Engineer: The surface this nanobody covers is a helix, with neighbouring strand and loop residues, on a DUF4936 domain-containing protein from Pseudomonadota.

The target is: MSSQLFIYYRIPKTEISVAIQCAQRLMHALREQGLGHGQLFQREEADKPYFTLMEVIYPNPGHSDSLGTFTTQVELLAANCFADLPSNPGRHIELFSEVNG

The starting nanobody is: EVQLVESGGGVVQPGGSLRLSCAASGFTFSNYIMYWYRQAAGIERELIAAIATDGTALYVDSVKGRFTISRDNSENTMYLQMNSLRAEDTGLYYCARGPRENSVRSPNGIVDSWGQGTLVTVSS

Folding the sequences together gives this model.
Amino acid sequence: MSSQLFIYYRIPKTEISVAIQCAQRLMHALREQGLGHGQLFQREEADKPYFTLMEVIYPNPGHSDSLGTFTTQVELLAANCFADLPSNPGRHIELFSEVNG
Amino acid sequence: EVQLVESGGGVVQPGGSLRLSCAASGFTFSNYIMYWYRQAAGIERELIAAIATDGTALYVDSVKGRFTISRDNSENTMYLQMNSLRAEDTGLYYCARGPRENSVRSPNGIVDSWGQGTLVTVSS
Repeated sequence: MSSQLFIYYRIPKTEISVAIQCAQRLMHALREQGLGHGQLFQREEADKPYFTLMEVIYPNPGHSDSLGTFTTQVELLAANCFADLPSNPGRHIELFSEVNG
Repeated sequence: EVQLVESGGGVVQPGGSLRLSCAASGFTFSNYIMYWYRQAAGIERELIAAIATDGTALYVDSVKGRFTISRDNSENTMYLQMNSLRAEDTGLYYCARGPRENSVRSPNGIVDSWGQGTLVTVSS
């Protein structure tokens, strides 16, 4: 059974380019530290002054048995990677287990 | 009922020190990862430190080497020793309950309970 973190947040349209750069730094840091890897997704919200960014993060083996600790490590890296982002949005974090057919 | 009560905030000059406490009740404190967050005026709360159930401490770069998080599971209390304080450390400091350390279930969110906050002001 594998689990992934789904982390999403709202970014003002004026900050979206900086936010993507911050999130890309986080994806790089996850690989460099051997924690895992991730994918970034964005959605422009119609009639709203913001985008939604989504991070899907896959823990490396050895981290999947301590998901509380893993998530904490990710969030500490994120706090460092997003330090330059003025809005510093609240990060909504959800865990899902993969369903294999 | 989960309760988290912070104390120890105050006014201090740059370079000074403060020790914050978080008294916890209403849950099995020793089973949970605990956090310190801070919030400067006009921005969202930011995670600054975390402590695992076994006392392993983690920090963001901006406080590493200056702040020390610790816990006393027998007293249901978490601490933040803050040294070499700077003006940028000014803000409300929140105690937060995180997840159970070895959970393999899908918890909703990383923080489920917050304290009321204690104000730290660093000024000349």

How do they meet?

Analyst: The structures and outcomes here are all computed, not measured. With each chain numbered sequentially, the binder's CDR1, CDR2 and framework lie along the target's helix from G68 to N80, while CDR3 reaches the helix, loop residue S66 and strand residue I93.

Engineer: The first step is P107->F in the binder's CDR3, where the proline has no lasting target contact. Is that bad news for binding?

Analyst: Yes, very bad news in the prediction. The variant has no reliable placement on the target. A large ring may disturb the loop, but there are no contacts to confirm that.

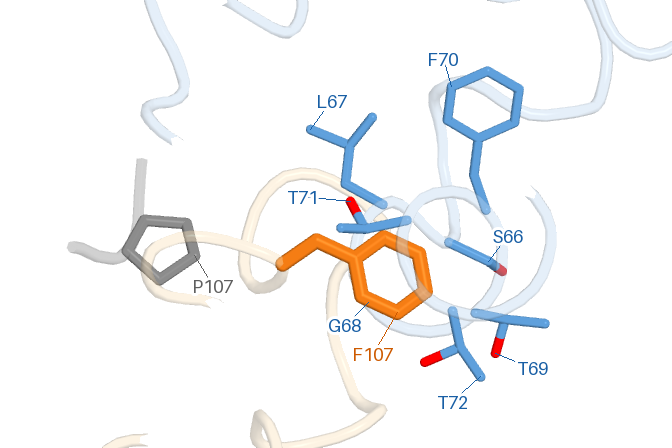
P107->F laid onto the earlier pose near target S66 to T72, with the old side chain gray, the new one orange and target residues blue. The close-ups each come from a single predicted structure, whose polar contacts are dashed; the text follows the consensus of the predictions, so the two can differ.

Engineer: In CDR2, L58 rests against target L76. Is binding worse or better with L58->I?

Analyst: Worse, as predicted, and the binding position becomes uncertain. Isoleucine branches closer to the backbone than leucine, so it may fit L76 less well despite being similarly hydrophobic.

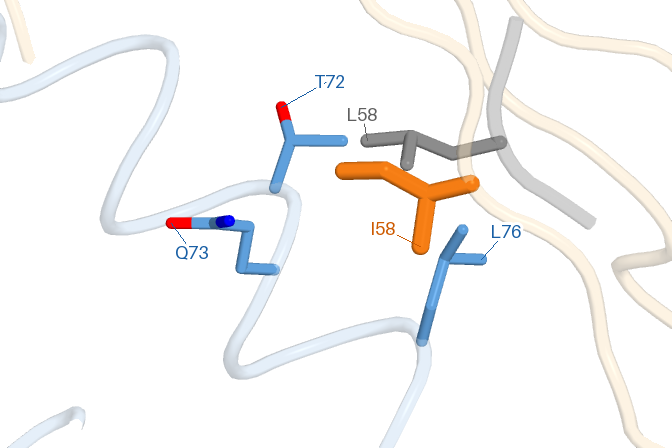
L58->I with target T72, Q73 and L76.

Engineer: V104 in CDR3 only grazes target L67. What happens if we go with V104->G?

Analyst: Predicted binding gets much weaker, and no dependable complex emerges. Glycine removes a small hydrophobic group and frees the backbone, either of which could unsettle the loop.

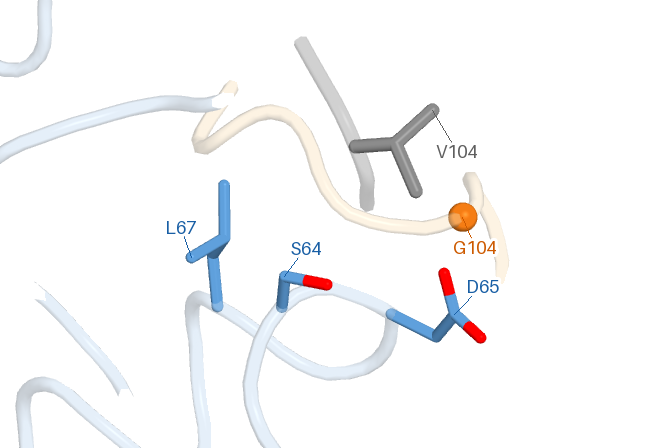
V104->G laid onto the earlier pose, with target S64, D65 and L67.

Engineer: P99 in CDR3 sits against target G68. Could P99->A give a tighter hold?

Analyst: No, the modelled hold stays similar. Alanine makes no consistent target contact, which suggests that the proline's contact contributes little. The starting design remains the current lead.

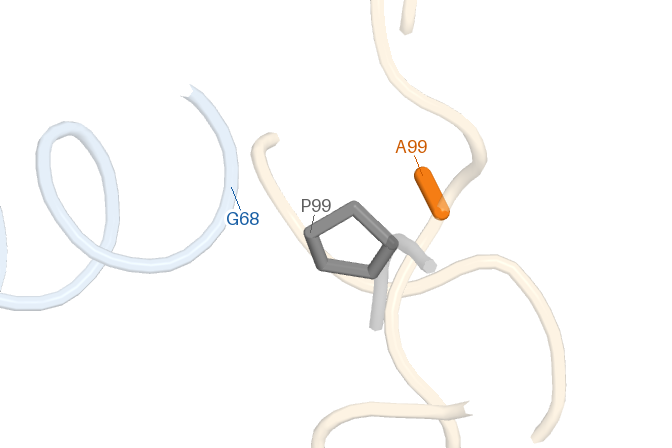
P99->A beside target G68.

Engineer: N102 in CDR3 hydrogen-bonds to target S66. With N102->D, would the binder hold on more firmly?

Analyst: Yes, more firmly in the prediction, and this becomes the current lead. The aspartate loses that bond and only brushes target D65, itself acidic, so the contacts do not explain the gain.

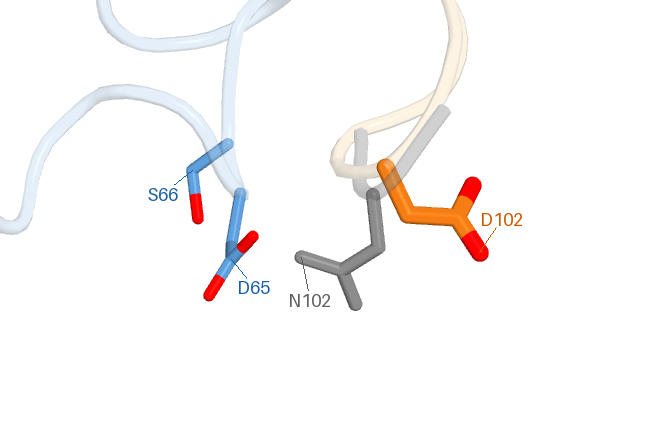
N102->D with target D65 and S66.

Engineer: With D102 carried forward, G109 in CDR3 lightly touches target I93. Does G109->W improve affinity?

Analyst: No, predicted affinity drops sharply, with no trustworthy docking arrangement. In the starting design this glycine forms a backbone hydrogen bond with I93, so tryptophan may obstruct a close approach to the strand.

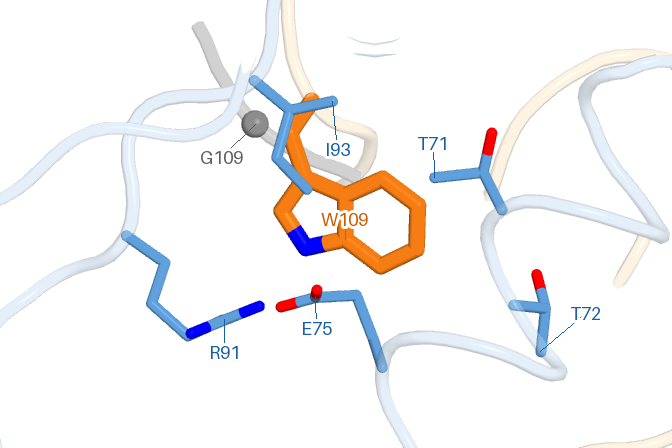
G109->W with target T71, T72, E75, R91 and I93.

Engineer: The binder's V104 now skims target L67 and L95. Is V104->Y bad news?

Analyst: Yes, binding is expected to weaken. Tyrosine does settle against L67, but accommodating its larger ring may cost the loop more than the contact returns.

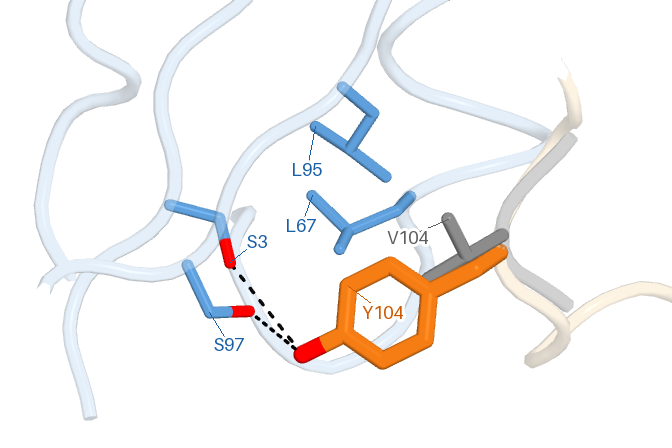
V104->Y with target S3, L67, L95 and S97.

Engineer: S106 in CDR3 has no regular partner on the target. Is binding worse or better with S106->I?

Analyst: Neither; predicted binding is about unchanged. Isoleucine reaches target T71, but that extra packing seems to offer little net benefit, and the replacement is not kept.

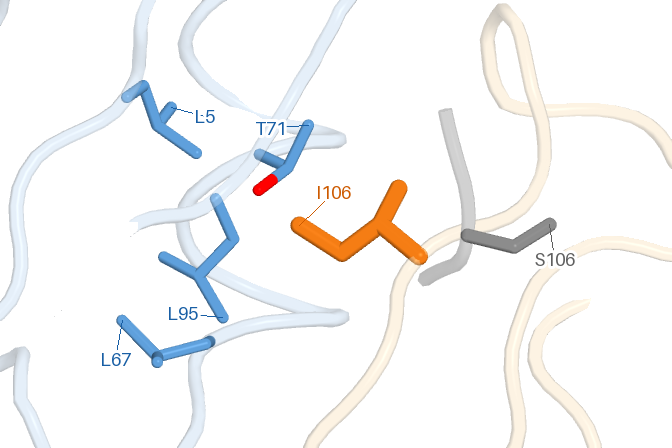
S106->I with target L5, L67, T71 and L95.

Engineer: Y59 in CDR2 makes only glancing contact with target L76. What happens with Y59->R?

Analyst: Computed binding gets much weaker. Arginine still grazes L76, but the binder's L58 moves from L76 to target T72, and its D61 loses both packing and a backbone hydrogen bond with target N80. Binder V104 gains contacts with target L67 and T71, apparently without compensating. The aromatic ring may help position its neighbours along the helix.

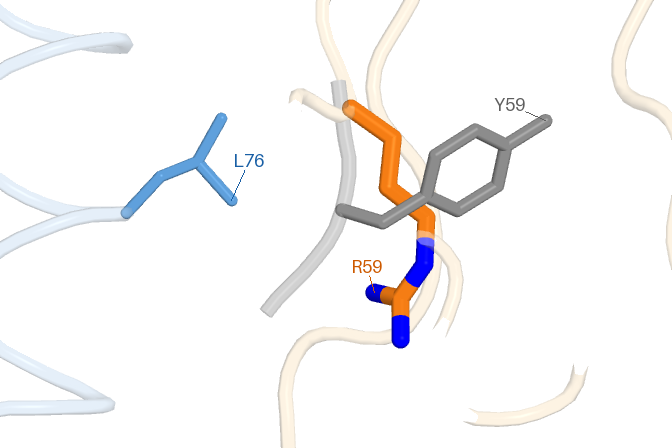
Y59->R beside target L76.

Engineer: Y35 in CDR1 lies against target T72 and hydrogen-bonds to it. Could Y35->S tighten the hold?

Analyst: No, the predicted hold is looser. Serine has no stable target contact, although binder L58 picks up target Q73. Serine retains a hydroxyl but is probably too short to bring it to T72.

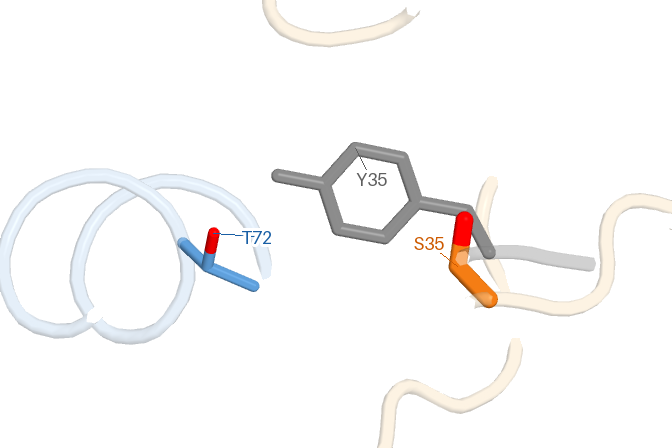
Y35->S beside target T72.

Engineer: I110 in CDR3 nestles against target T71 and E75. Would the binder hold more firmly with I110->Y?

Analyst: No, far less firmly in the model. Tyrosine keeps T71 but trades E75 for target I93, the binder shifts, and its I33 loses contact with target T69. The ring likely needs more room than this spot offers.

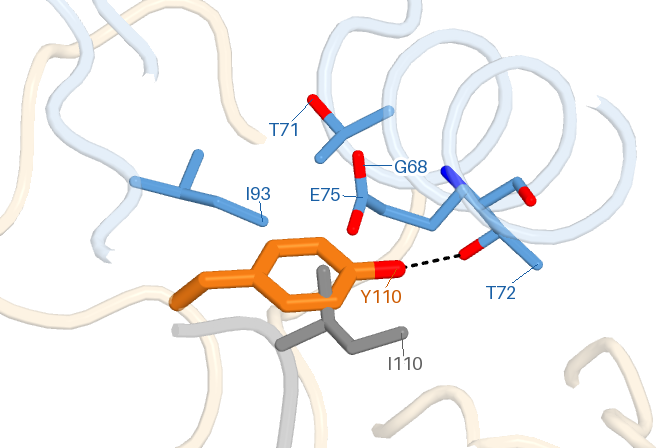
I110->Y with target G68, T71, T72, E75 and I93.

Engineer: Back at the binder's V104, with its faint contacts to target L67 and L95, does V104->W improve affinity?

Analyst: No, computed affinity drops. Tryptophan spreads across target L5, T71, I93 and L95, and binder E101 gains a hydrogen bond to target S66, but binder I110 loses T71. The ring may compete with I110 for space. Together with glycine and tyrosine, this suggests that a modest side chain fits best.

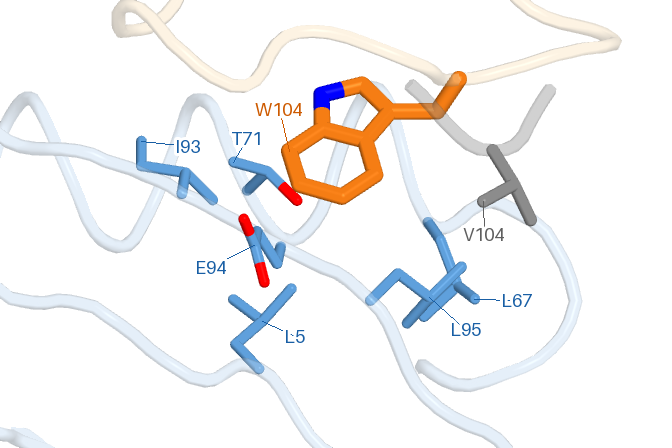
V104->W with target L5, L67, T71, I93, E94 and L95.

Engineer: A52 in CDR2 has no sustained contact with the target. Is A52->L bad news for binding?

Analyst: No, it is very good news: predicted binding is far better, and this becomes the current lead. Leucine packs against target T69, which binder I33 gives up. Binder E101 gains a backbone-to-backbone hydrogen bond with T69, and binder V104 settles onto target L67. Leucine probably fills a gap that alanine leaves open, helping CDR3 seat against the helix.

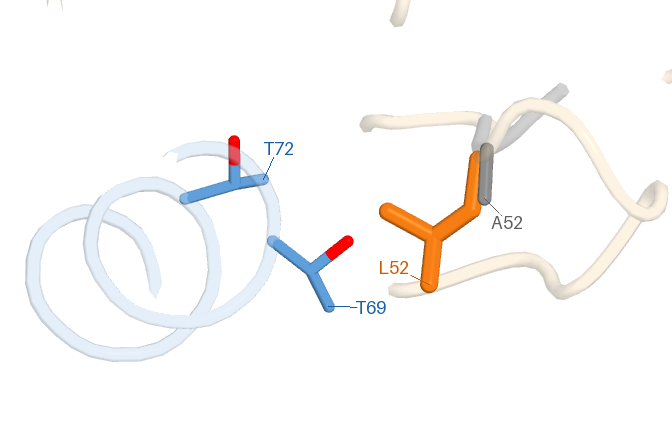
A52->L with target T69 and T72.

Engineer: With L52 and D102 in place, the backbone of E101 in CDR3 hydrogen-bonds to that of target G68 and T69. Is binding worse or better with E101->I?

Analyst: Worse, by the prediction. Isoleucine only skims target S66 through T69, and binder V104 loses its packing against L67. Although the lost bonds belong to the backbone, a side chain that branches so close to it may disfavor the geometry they need.

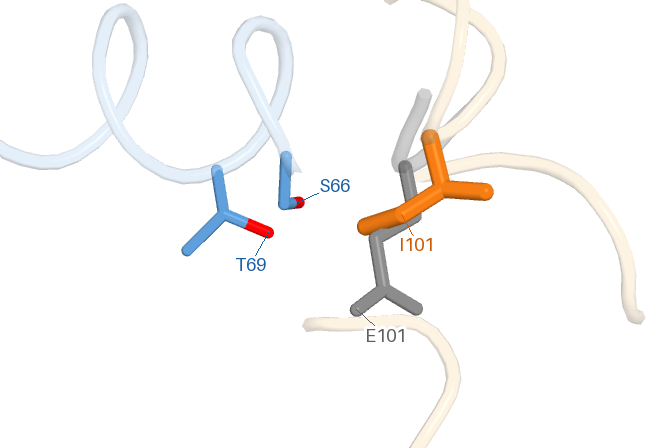
E101->I with target S66 and T69.

Engineer: In the current lead, P107 brushes the target's strand at H92, I93 and E94. What happens with P107->N?

Analyst: Nothing much; predicted binding is roughly unchanged. Asparagine keeps no persistent target contact, so those light touches appear dispensable. Proline stays.

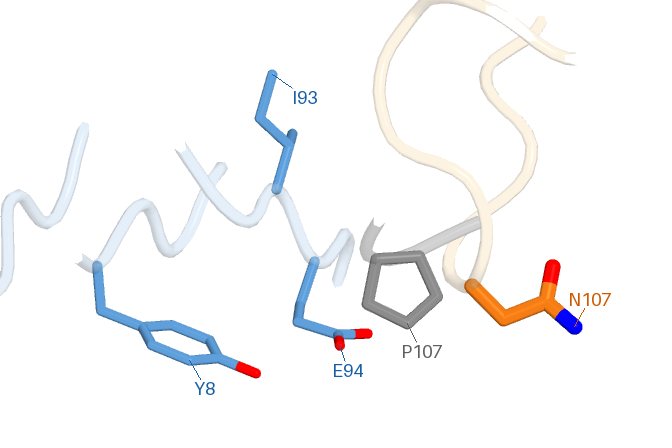
P107->N with target Y8, I93 and E94.

Engineer: Could P107->I, replacing that same proline at the edge of the target's strand, give a tighter hold?

Analyst: No, the expected hold stays similar, and proline is again retained. Isoleucine just reaches target I93. The position seems to tolerate medium-sized residues, though the poor phenylalanine result comes from an earlier lead, so size may not be the only difference.

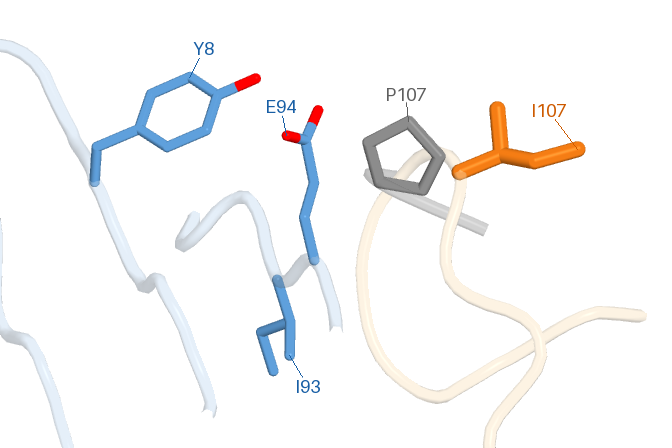
P107->I with target Y8, I93 and E94.

Engineer: The binder's Y59 now lightly touches target L76 and N80. Would Y59->F make it hold more firmly?

Analyst: No, about as firmly as before in the prediction, so tyrosine stays. Phenylalanine keeps both light contacts. Set beside the arginine result, this suggests that the ring matters more than its hydroxyl.

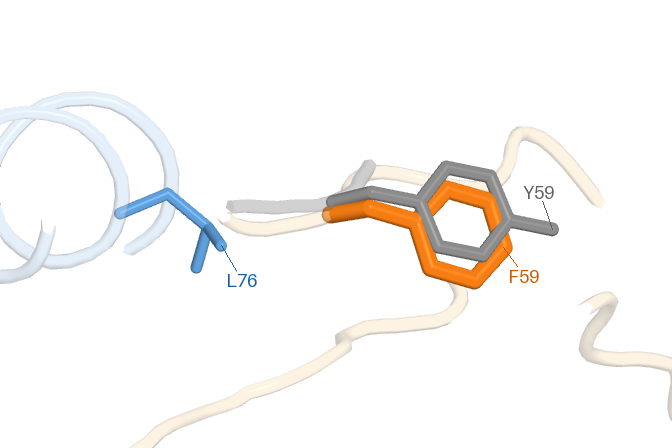
Y59->F beside target L76.

Engineer: Which design ranks best overall?

Analyst: The one carrying A52->L and N102->D. It is predicted to bind far better than the start, and its interface is modelled with confidence.

Its sequence is: EVQLVESGGGVVQPGGSLRLSCAASGFTFSNYIMYWYRQAAGIERELIAAILTDGTALYVDSVKGRFTISRDNSENTMYLQMNSLRAEDTGLYYCARGPREDSVRSPNGIVDSWGQGTLVTVSS

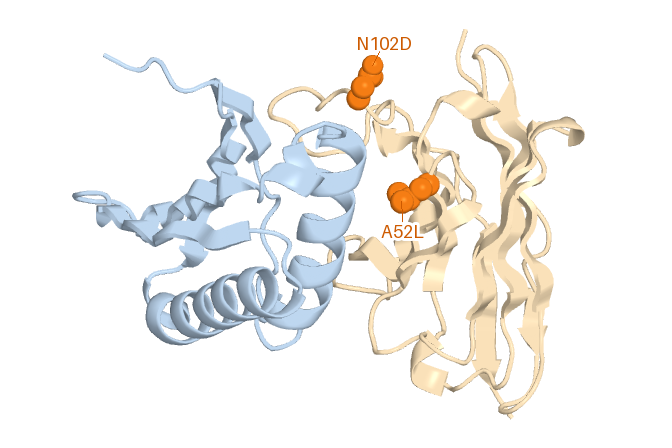
The whole final complex, with the target pale blue, the binder pale orange, and the side chains from A52->L and N102->D as orange spheres.

Engineer: So what does this target want from a binder?

Analyst: The predictions favor a close fit along its helix. On the binder, that means leucine at 52 against target T69, tyrosine at 35 to reach and hydrogen-bond with target T72, leucine at 58 against target L76, and isoleucine at 110 against target E75. Glutamate at 101 is preferred to isoleucine, with its backbone bonded to target G68 and T69. The binder's I33, L47, V60 and D61 also touch the helix, but no step tests them.

Around that core, the predictions favor a binder with a compact valine at 104, an aromatic ring at 59, and aspartate over asparagine at 102, the last for unclear reasons. Positions 99, 106 and 107 allow some variation. The predictions disfavor large rings at 104, 107, 109 and 110, arginine at 59, isoleucine at 58, and trimming the side chains at 35 or 104. Extra contacts alone do not ensure better predicted binding: added bulk seems to pay where it fills a gap beside the helix and helps the neighbouring loop settle.